# Nanobody design against an archaeal ParE toxin

The target is the ParE toxin of an archaeal parDE type II toxin-antitoxin system.

Target sequence: MTNYKVLVSQTAAKELRVLEKSLQDRIKERLRGLSKDPINSTGRLDVKKLSGTGRNYSRLMVGDYRVIFFVDGMKIKVVRIAKRSDVYSWLD

Starting nanobody, numbered sequentially along the chain: QVQLQESGGGLVQAGGSLRLSCAASGTIGRVIYTGWYRQAPGKERELVAGIDEDGSIYYADSVKGRFTISRDNAKNTVYLQMNSLKPEDTAVYYCAVLSRSPDYPDYLELYWGQGTQVTVSS

Predicted starting complex, target first:
Amino acid sequence: MTNYKVLVSQTAAKELRVLEKSLQDRIKERLRGLSKDPINSTGRLDVKKLSGTGRNYSRLMVGDYRVIFFVDGMKIKVVRIAKRSDVYSWLD
Amino acid sequence: QVQLQESGGGLVQAGGSLRLSCAASGTIGRVIYTGWYRQAPGKERELVAGIDEDGSIYYADSVKGRFTISRDNAKNTVYLQMNSLKPEDTAVYYCAVLSRSPDYPDYLELYWGQGTQVTVSS
Repeated sequence: MTNYKVLVSQTAAKELRVLEKSLQDRIKERLRGLSKDPINSTGRLDVKKLSGTGRNYSRLMVGDYRVIFFVDGMKIKVVRIAKRSDVYSWLD
Repeated sequence: QVQLQESGGGLVQAGGSLRLSCAASGTIGRVIYTGWYRQAPGKERELVAGIDEDGSIYYADSVKGRFTISRDNAKNTVYLQMNSLKPEDTAVYYCAVLSRSPDYPDYLELYWGQGTQVTVSS
């Protein structure tokens, strides 16, 4: 079983830190699952690709929050963690 | 490859004490946050205690006054001292660490441990 590294941008880390602890937990646990199956081949995670930006971002849904990431080699790079409305306003 | 290793779990009588340790098996960067979590059978994982790099500490209400989180920066190890243990503290205890990435300085890196069993008998 190959685990991908999970890298969290400084911005996403700040966004994670201000959430309620139970939600931080759920996000971290979902990221642990993603590190084992980054393309979500099992379909167990709520992951979808985001179109229209030219960058190959994906989002992982956790409650009302979206974890925006992309895969780069054996790495998962988390770039944002925000409510759905905030995320889509800058992705256009 | 870096992995977190928990130790110090085991079987203990109610009212007893255990000390859990969370240490990395390799080189990690500066630690920003360490959290101890637990998961009892049939229940969701819950955050028990956490410590930030500035020394700010969080405890779940269910463990306040009984558990103490501490950090030994020289050994790069975080401890959870568990006193006055109750049967409801029975769970697998996990640590998770957020640290600066040694290879990717613009990022933090998130690590998880495999867990250690704590069983408190009545």

Nothing here is measured in a lab: structures and outcomes alike are computed predictions.

## CDR3 and the target's strands

What does the double replacement D106E/Y107V do to the nanobody's CDR3?

Result: Predicted affinity decreases sharply. In the starting design, Tyr107 lies against target Leu7, Val8, Ser9 and Lys77, while Asp106 only grazes Ser9 and Gln10. The candidate cannot be placed reliably, so its contacts are unknown. Losing a broad ring is a plausible cause, but the two replacements are not separated. The starting design remains the current lead.

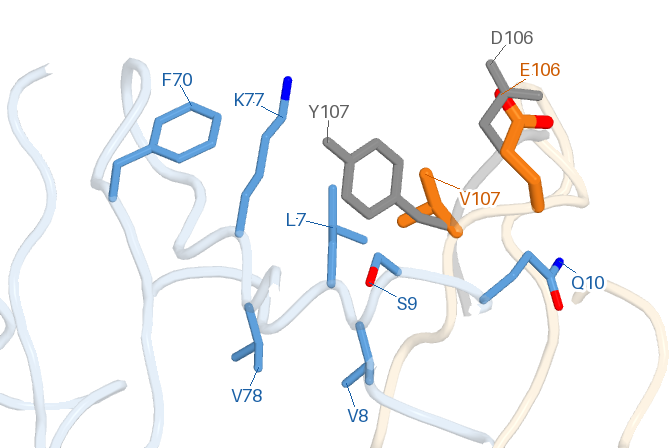
D106E/Y107V laid onto the earlier pose near target Leu7, Val8, Ser9, Gln10 and Lys77, with old side chains gray, new ones orange and target residues blue. Dashes in these pictures mark polar contacts in a single prediction; the text follows the consensus of the predictions, so the two can differ.

How does Y104F, which removes a hydroxyl from CDR3, affect the design?

Result: The candidate ranks lower and is set aside. Phe104 meets target Leu7 and Lys75 just as the tyrosine does, so local contacts do not explain the drop. Elsewhere, framework Tyr37 loses its hydrogen bond to target Asp25, though the link to the replacement is unclear.

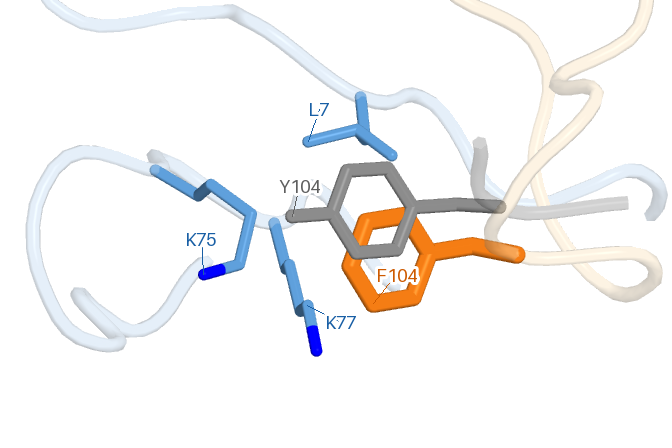
Y104F beside target Leu7, Lys75 and Lys77.

What happens when Y107W enlarges a CDR3 ring?

Result: The candidate is predicted to bind more tightly and becomes the current lead. Trp107 keeps the tyrosine's partners, target Leu7, Val8, Ser9 and Lys77. Its larger ring probably covers this patch, including the lysine's hydrocarbon stem, more fully. Binder Leu110 also trades contact with target Lys28 for Val8.

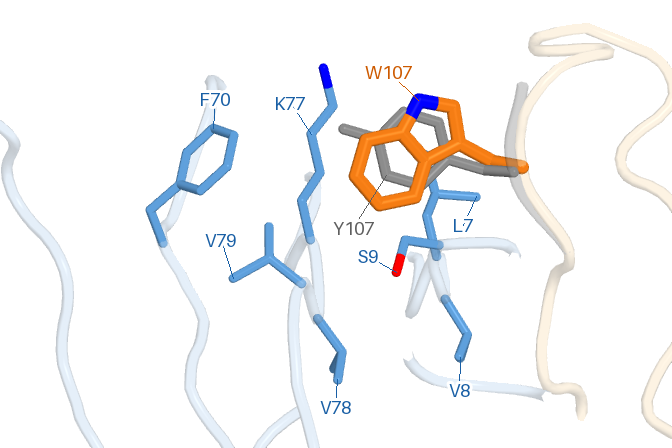
Y107W among target Leu7, Val8, Ser9, Phe70, Lys77, Val78 and Val79.

How does the current lead respond to L98F, near the start of CDR3?

Result: It ranks far lower, and Leu98 stays. The leucine only brushes target Val8, whereas Phe98 reaches Val8 on the strand and Ala13 and Leu16 on the helix. Meanwhile, binder Leu110 loses Val8. The ring may disturb the loop's fit in this design, but the contacts do not account for so large a fall.

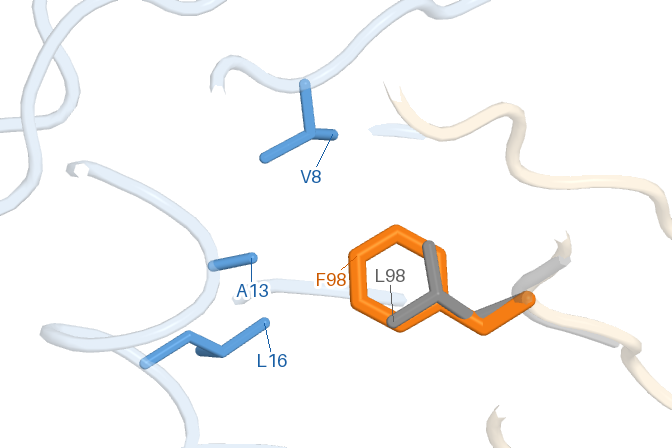
L98F facing target Val8, Ala13 and Leu16.

What does Y104F do with Trp107 in place?

Result: It is predicted to be harmless, with no gain, so the current lead stands. Either ring rests against target Leu7 and Lys75, and the hydrogen bond from binder Tyr37 is not lost this time. The earlier penalty therefore seems not to reflect a fixed need for the hydroxyl.

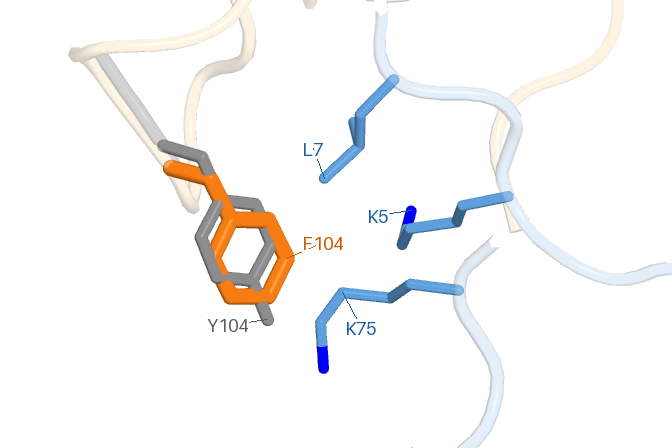
Y104F near target Lys5, Leu7 and Lys75.

What follows from placing two threonines in CDR3 with L108T/E109T?

Result: The candidate is predicted to bind far more weakly and is dropped. Thr108 keeps the backbone hydrogen bond to target Val8 but gives up the leucine's contacts with Gln10 and Ala13. Thr109 still touches Leu7 but loses the glutamate's contact and salt bridge with Lys5. A new bridge from binder Asp52 to target Lys21 does not compensate. Backbone pairing alone appears insufficient, although the loss cannot be divided between the replacements.

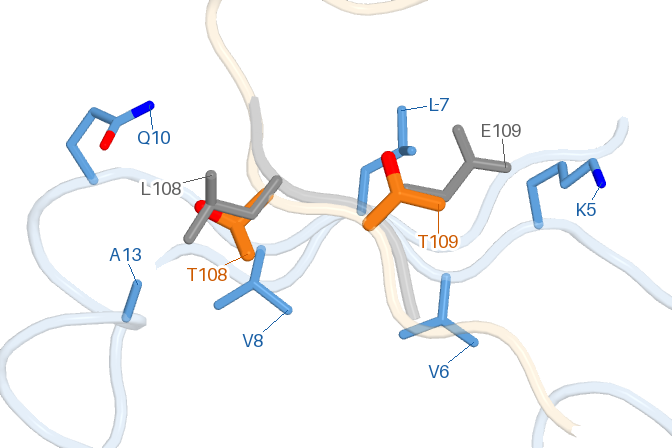
L108T/E109T along target Lys5 to Val8, with Gln10 and Ala13.

What is the effect of E109W alone?

Result: This replacement is predicted to be very harmful and is not kept. Glu109 lies across target Lys5 and Leu7 and pairs its negative charge with the lysine. With tryptophan there, no dependable binding arrangement emerges. Position 109 clearly matters to the prediction, whether through the lost charge, the added bulk or both.

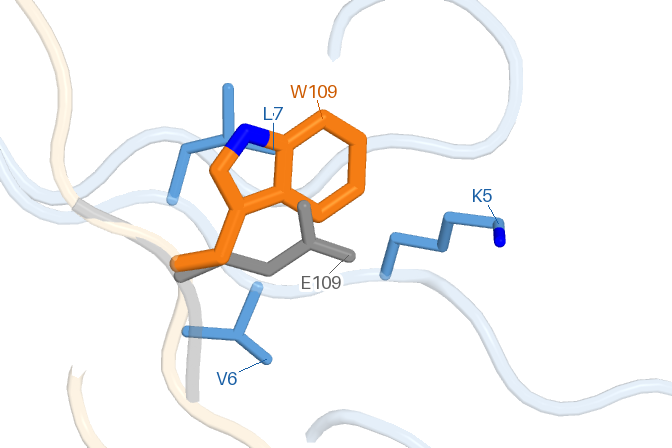
E109W next to target Lys5, Val6 and Leu7.

How do two tyrosines in CDR3, S101Y/E109Y, fare?

Result: Predicted affinity decreases steeply, leaving the current lead unchanged. Ser101 has only a glancing contact with target Leu7, while Glu109 supplies the bridge to Lys5. The candidate's position on the target is uncertain. This fits a need for the acid at 109, though Tyr101 may contribute to the loss.

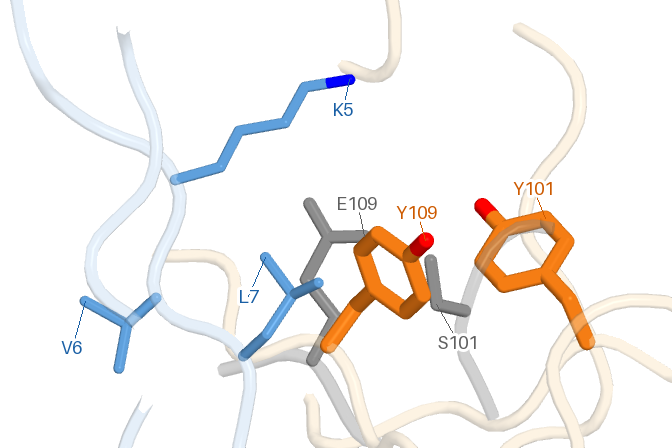
S101Y/E109Y near target Lys5, Val6 and Leu7.

## The CDR loops across helices and strands

What comes of Y33R/L108V, which changes both CDR1 and CDR3?

Result: The candidate ranks much lower and is discarded. Tyr33 rests against target Lys28, whereas Arg33 brings a positive charge close to Arg17, Lys21 and Lys28, where repulsion is likely. Val108 keeps the backbone bond and touches Val8 but no longer reaches Gln10 or Ala13. Either change could hurt. New contacts, including a backbone hydrogen bond from binder Asp106 to target Gln10, do not offset them.

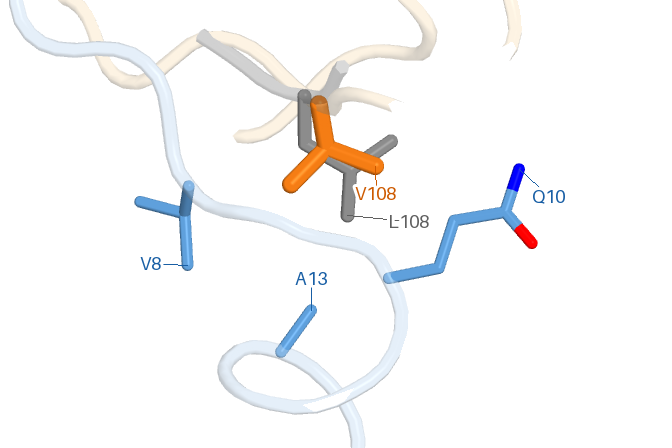
L108V beside target Val8, Gln10 and Ala13.

What does S101T/Y104V do in CDR3?

Result: Predicted affinity decreases greatly, and neither replacement is kept. Thr101 has no consistent target contact, and Val104 retains Leu7 but loses Lys75. Binder Trp107 gains target Val78, yet the bridge from binder Glu109 to target Lys5 disappears. A ring at 104 may help hold the loop in position, although Thr101 could share the blame.

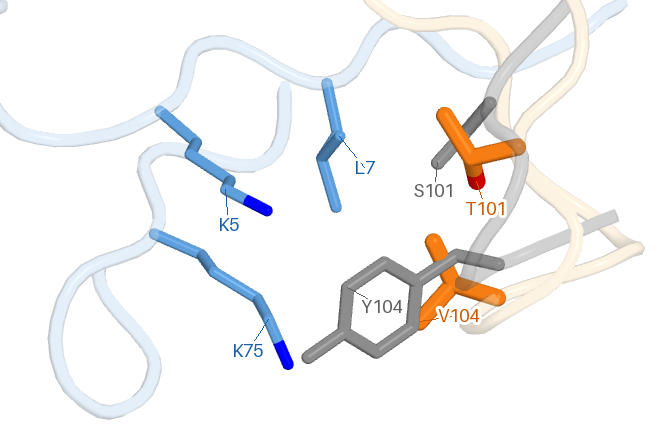
S101T/Y104V near target Lys5, Leu7 and Lys75.

How does E53D/L108Y, in CDR2 and CDR3, compare with the current lead?

Result: It ranks higher and takes over as the current lead. Glu53 has no lasting partner, but the shorter Asp53 forms a salt bridge with target Arg17. Neighboring Asp52 gains one with Lys21, so two binder acids now face this positively charged helical surface. Tyr108 preserves the leucine's backbone bond to Val8 and its contacts with Gln10 and Ala13. This candidate alone cannot show which replacement helps.

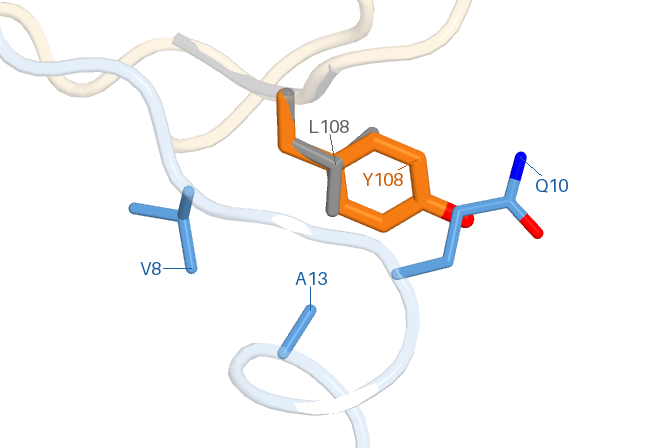
L108Y against target Val8, Gln10 and Ala13.

What happens when D106G removes a CDR3 side chain?

Result: Predicted affinity is essentially unchanged, and Asp106 is retained. The aspartate only skims target Gln10, and the glycine skims Ser9 and Gln10. This side chain seems to contribute little, which hints that Y107V was the costlier half of the first candidate.

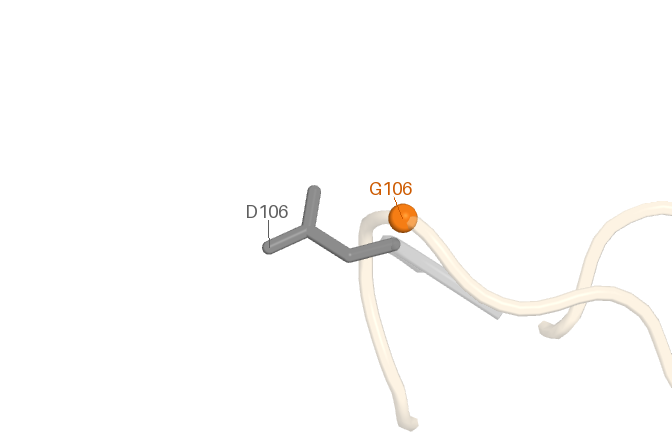
D106G, with no target residue close enough to be drawn.

What does the reversal Y108L do while Asp53 remains?

Result: The candidate ranks about level, so the current lead keeps Tyr108. Leu108 holds the backbone bond to target Val8 and touches Val8 and Gln10, though not Ala13. Binder Asp54 also gains a bridge to target Arg17. Since leucine and tyrosine serve about equally, E53D is the likely source of the earlier gain.

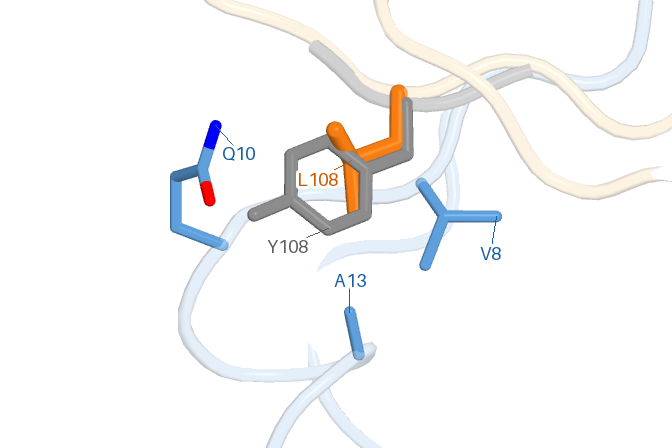
Y108L beside target Val8, Gln10 and Ala13.

What is the effect of I32L/Y58H, in CDR1 and CDR2?

Result: Predicted affinity increases, and this candidate becomes the current lead. Ile32 sits against target Arg17, while Leu32 only brushes Arg17 and Ala13. His58 takes over the tyrosine's contact with Lys21, and binder Leu110 loses Val8. These contacts offer no clear explanation for the gain, and neither replacement can be credited alone.

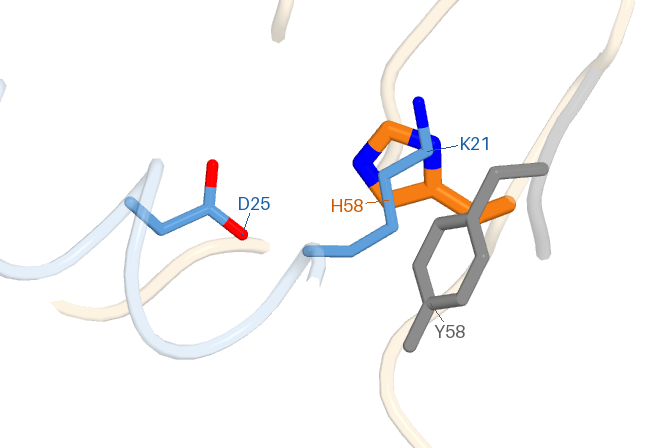
Y58H near target Lys21 and Asp25.

## CDR3 with the altered CDR1 and CDR2

How does Y104F behave in this setting?

Result: The ranking holds about steady, and Tyr104 stays. Both side chains again contact target Leu7 and Lys75. The ring appears to supply those contacts, although removing the hydroxyl brings no benefit in any of the designs tested.

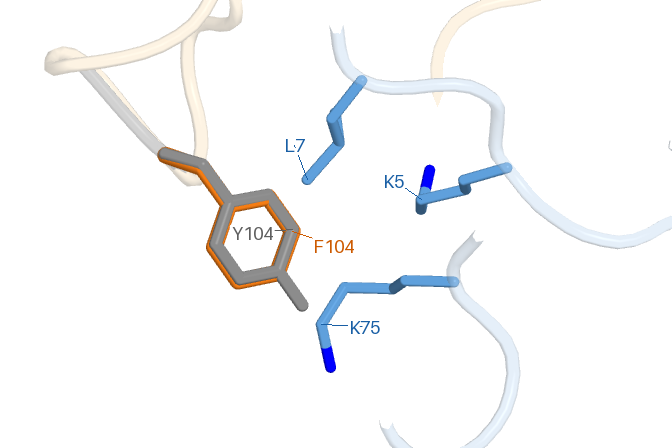
Y104F with target Lys5, Leu7 and Lys75.

And how does L98F behave here?

Result: It is predicted to be harmless but no help, so Leu98 is kept. The leucine lightly touches target Val8 and Leu16, while Phe98 lies against Val8, Ala13 and Leu16. Binder Leu32 also settles against target Arg17. The same ring contacts accompanied a large loss earlier, so the effect seems to depend on the surrounding design. Binder Leu110 now has no Val8 contact to lose, which may be part of the difference.

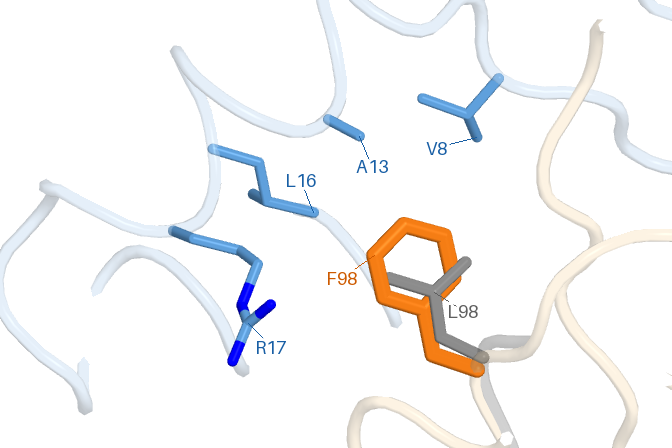
L98F facing target Val8, Ala13, Leu16 and Arg17.

## The whole interface

The best design carries I32L/E53D/Y58H/Y107W/L108Y. It ranks far higher than the starting nanobody, and its interface is predicted with confidence.

Final sequence: QVQLQESGGGLVQAGGSLRLSCAASGTIGRVLYTGWYRQAPGKERELVAGIDDDGSIHYADSVKGRFTISRDNAKNTVYLQMNSLKPEDTAVYYCAVLSRSPDYPDWYELYWGQGTQVTVSS

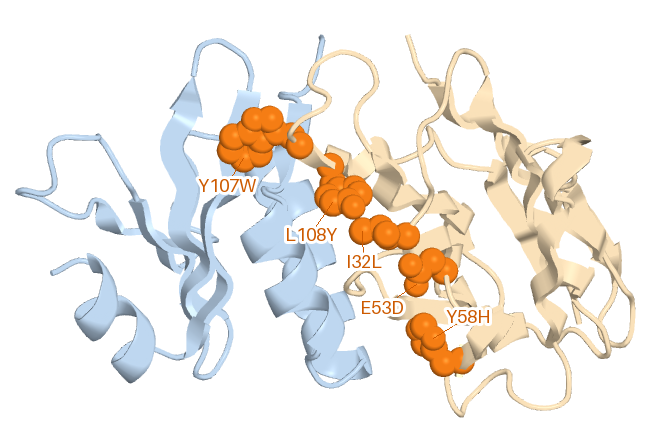
The final complex, with the target pale blue, the binder pale orange and side chains that differ from the start shown as orange spheres.

The predictions favor a CDR3 that pairs with the target's strand, through backbone hydrogen bonds from binder 108 to Val8 and binder Leu110 to Val6, and covers it with suitable side chains. Position 107 does best with tryptophan, spread over target Leu7 to Ser9 and Lys77. Position 109 favors glutamate opposite Lys5. Position 104 suits a ring against Leu7 and Lys75, with tyrosine the safer choice, and 108 suits leucine or tyrosine long enough to reach Gln10.

On the helical surface, the predictions favor aspartates at binder 52 and 53, facing target Lys21 and Arg17. Leu32 and His58 are favored as a pair, and Tyr33 rests against target Lys28. The framework also contributes, though it is never varied here: Tyr37 and Leu47 meet target Asp25, Arg45 meets Glu29 and Arg32, and Trp112 covers Val6, Leu31 and Arg32.

The predictions argue against replacing the acid at 109 with a bulky ring. On the less direct evidence of paired replacements, they also disfavor small branched side chains at 104, 107 and 108, and a positive charge at 33. Extra bulk at 98 adds contacts without any predicted gain.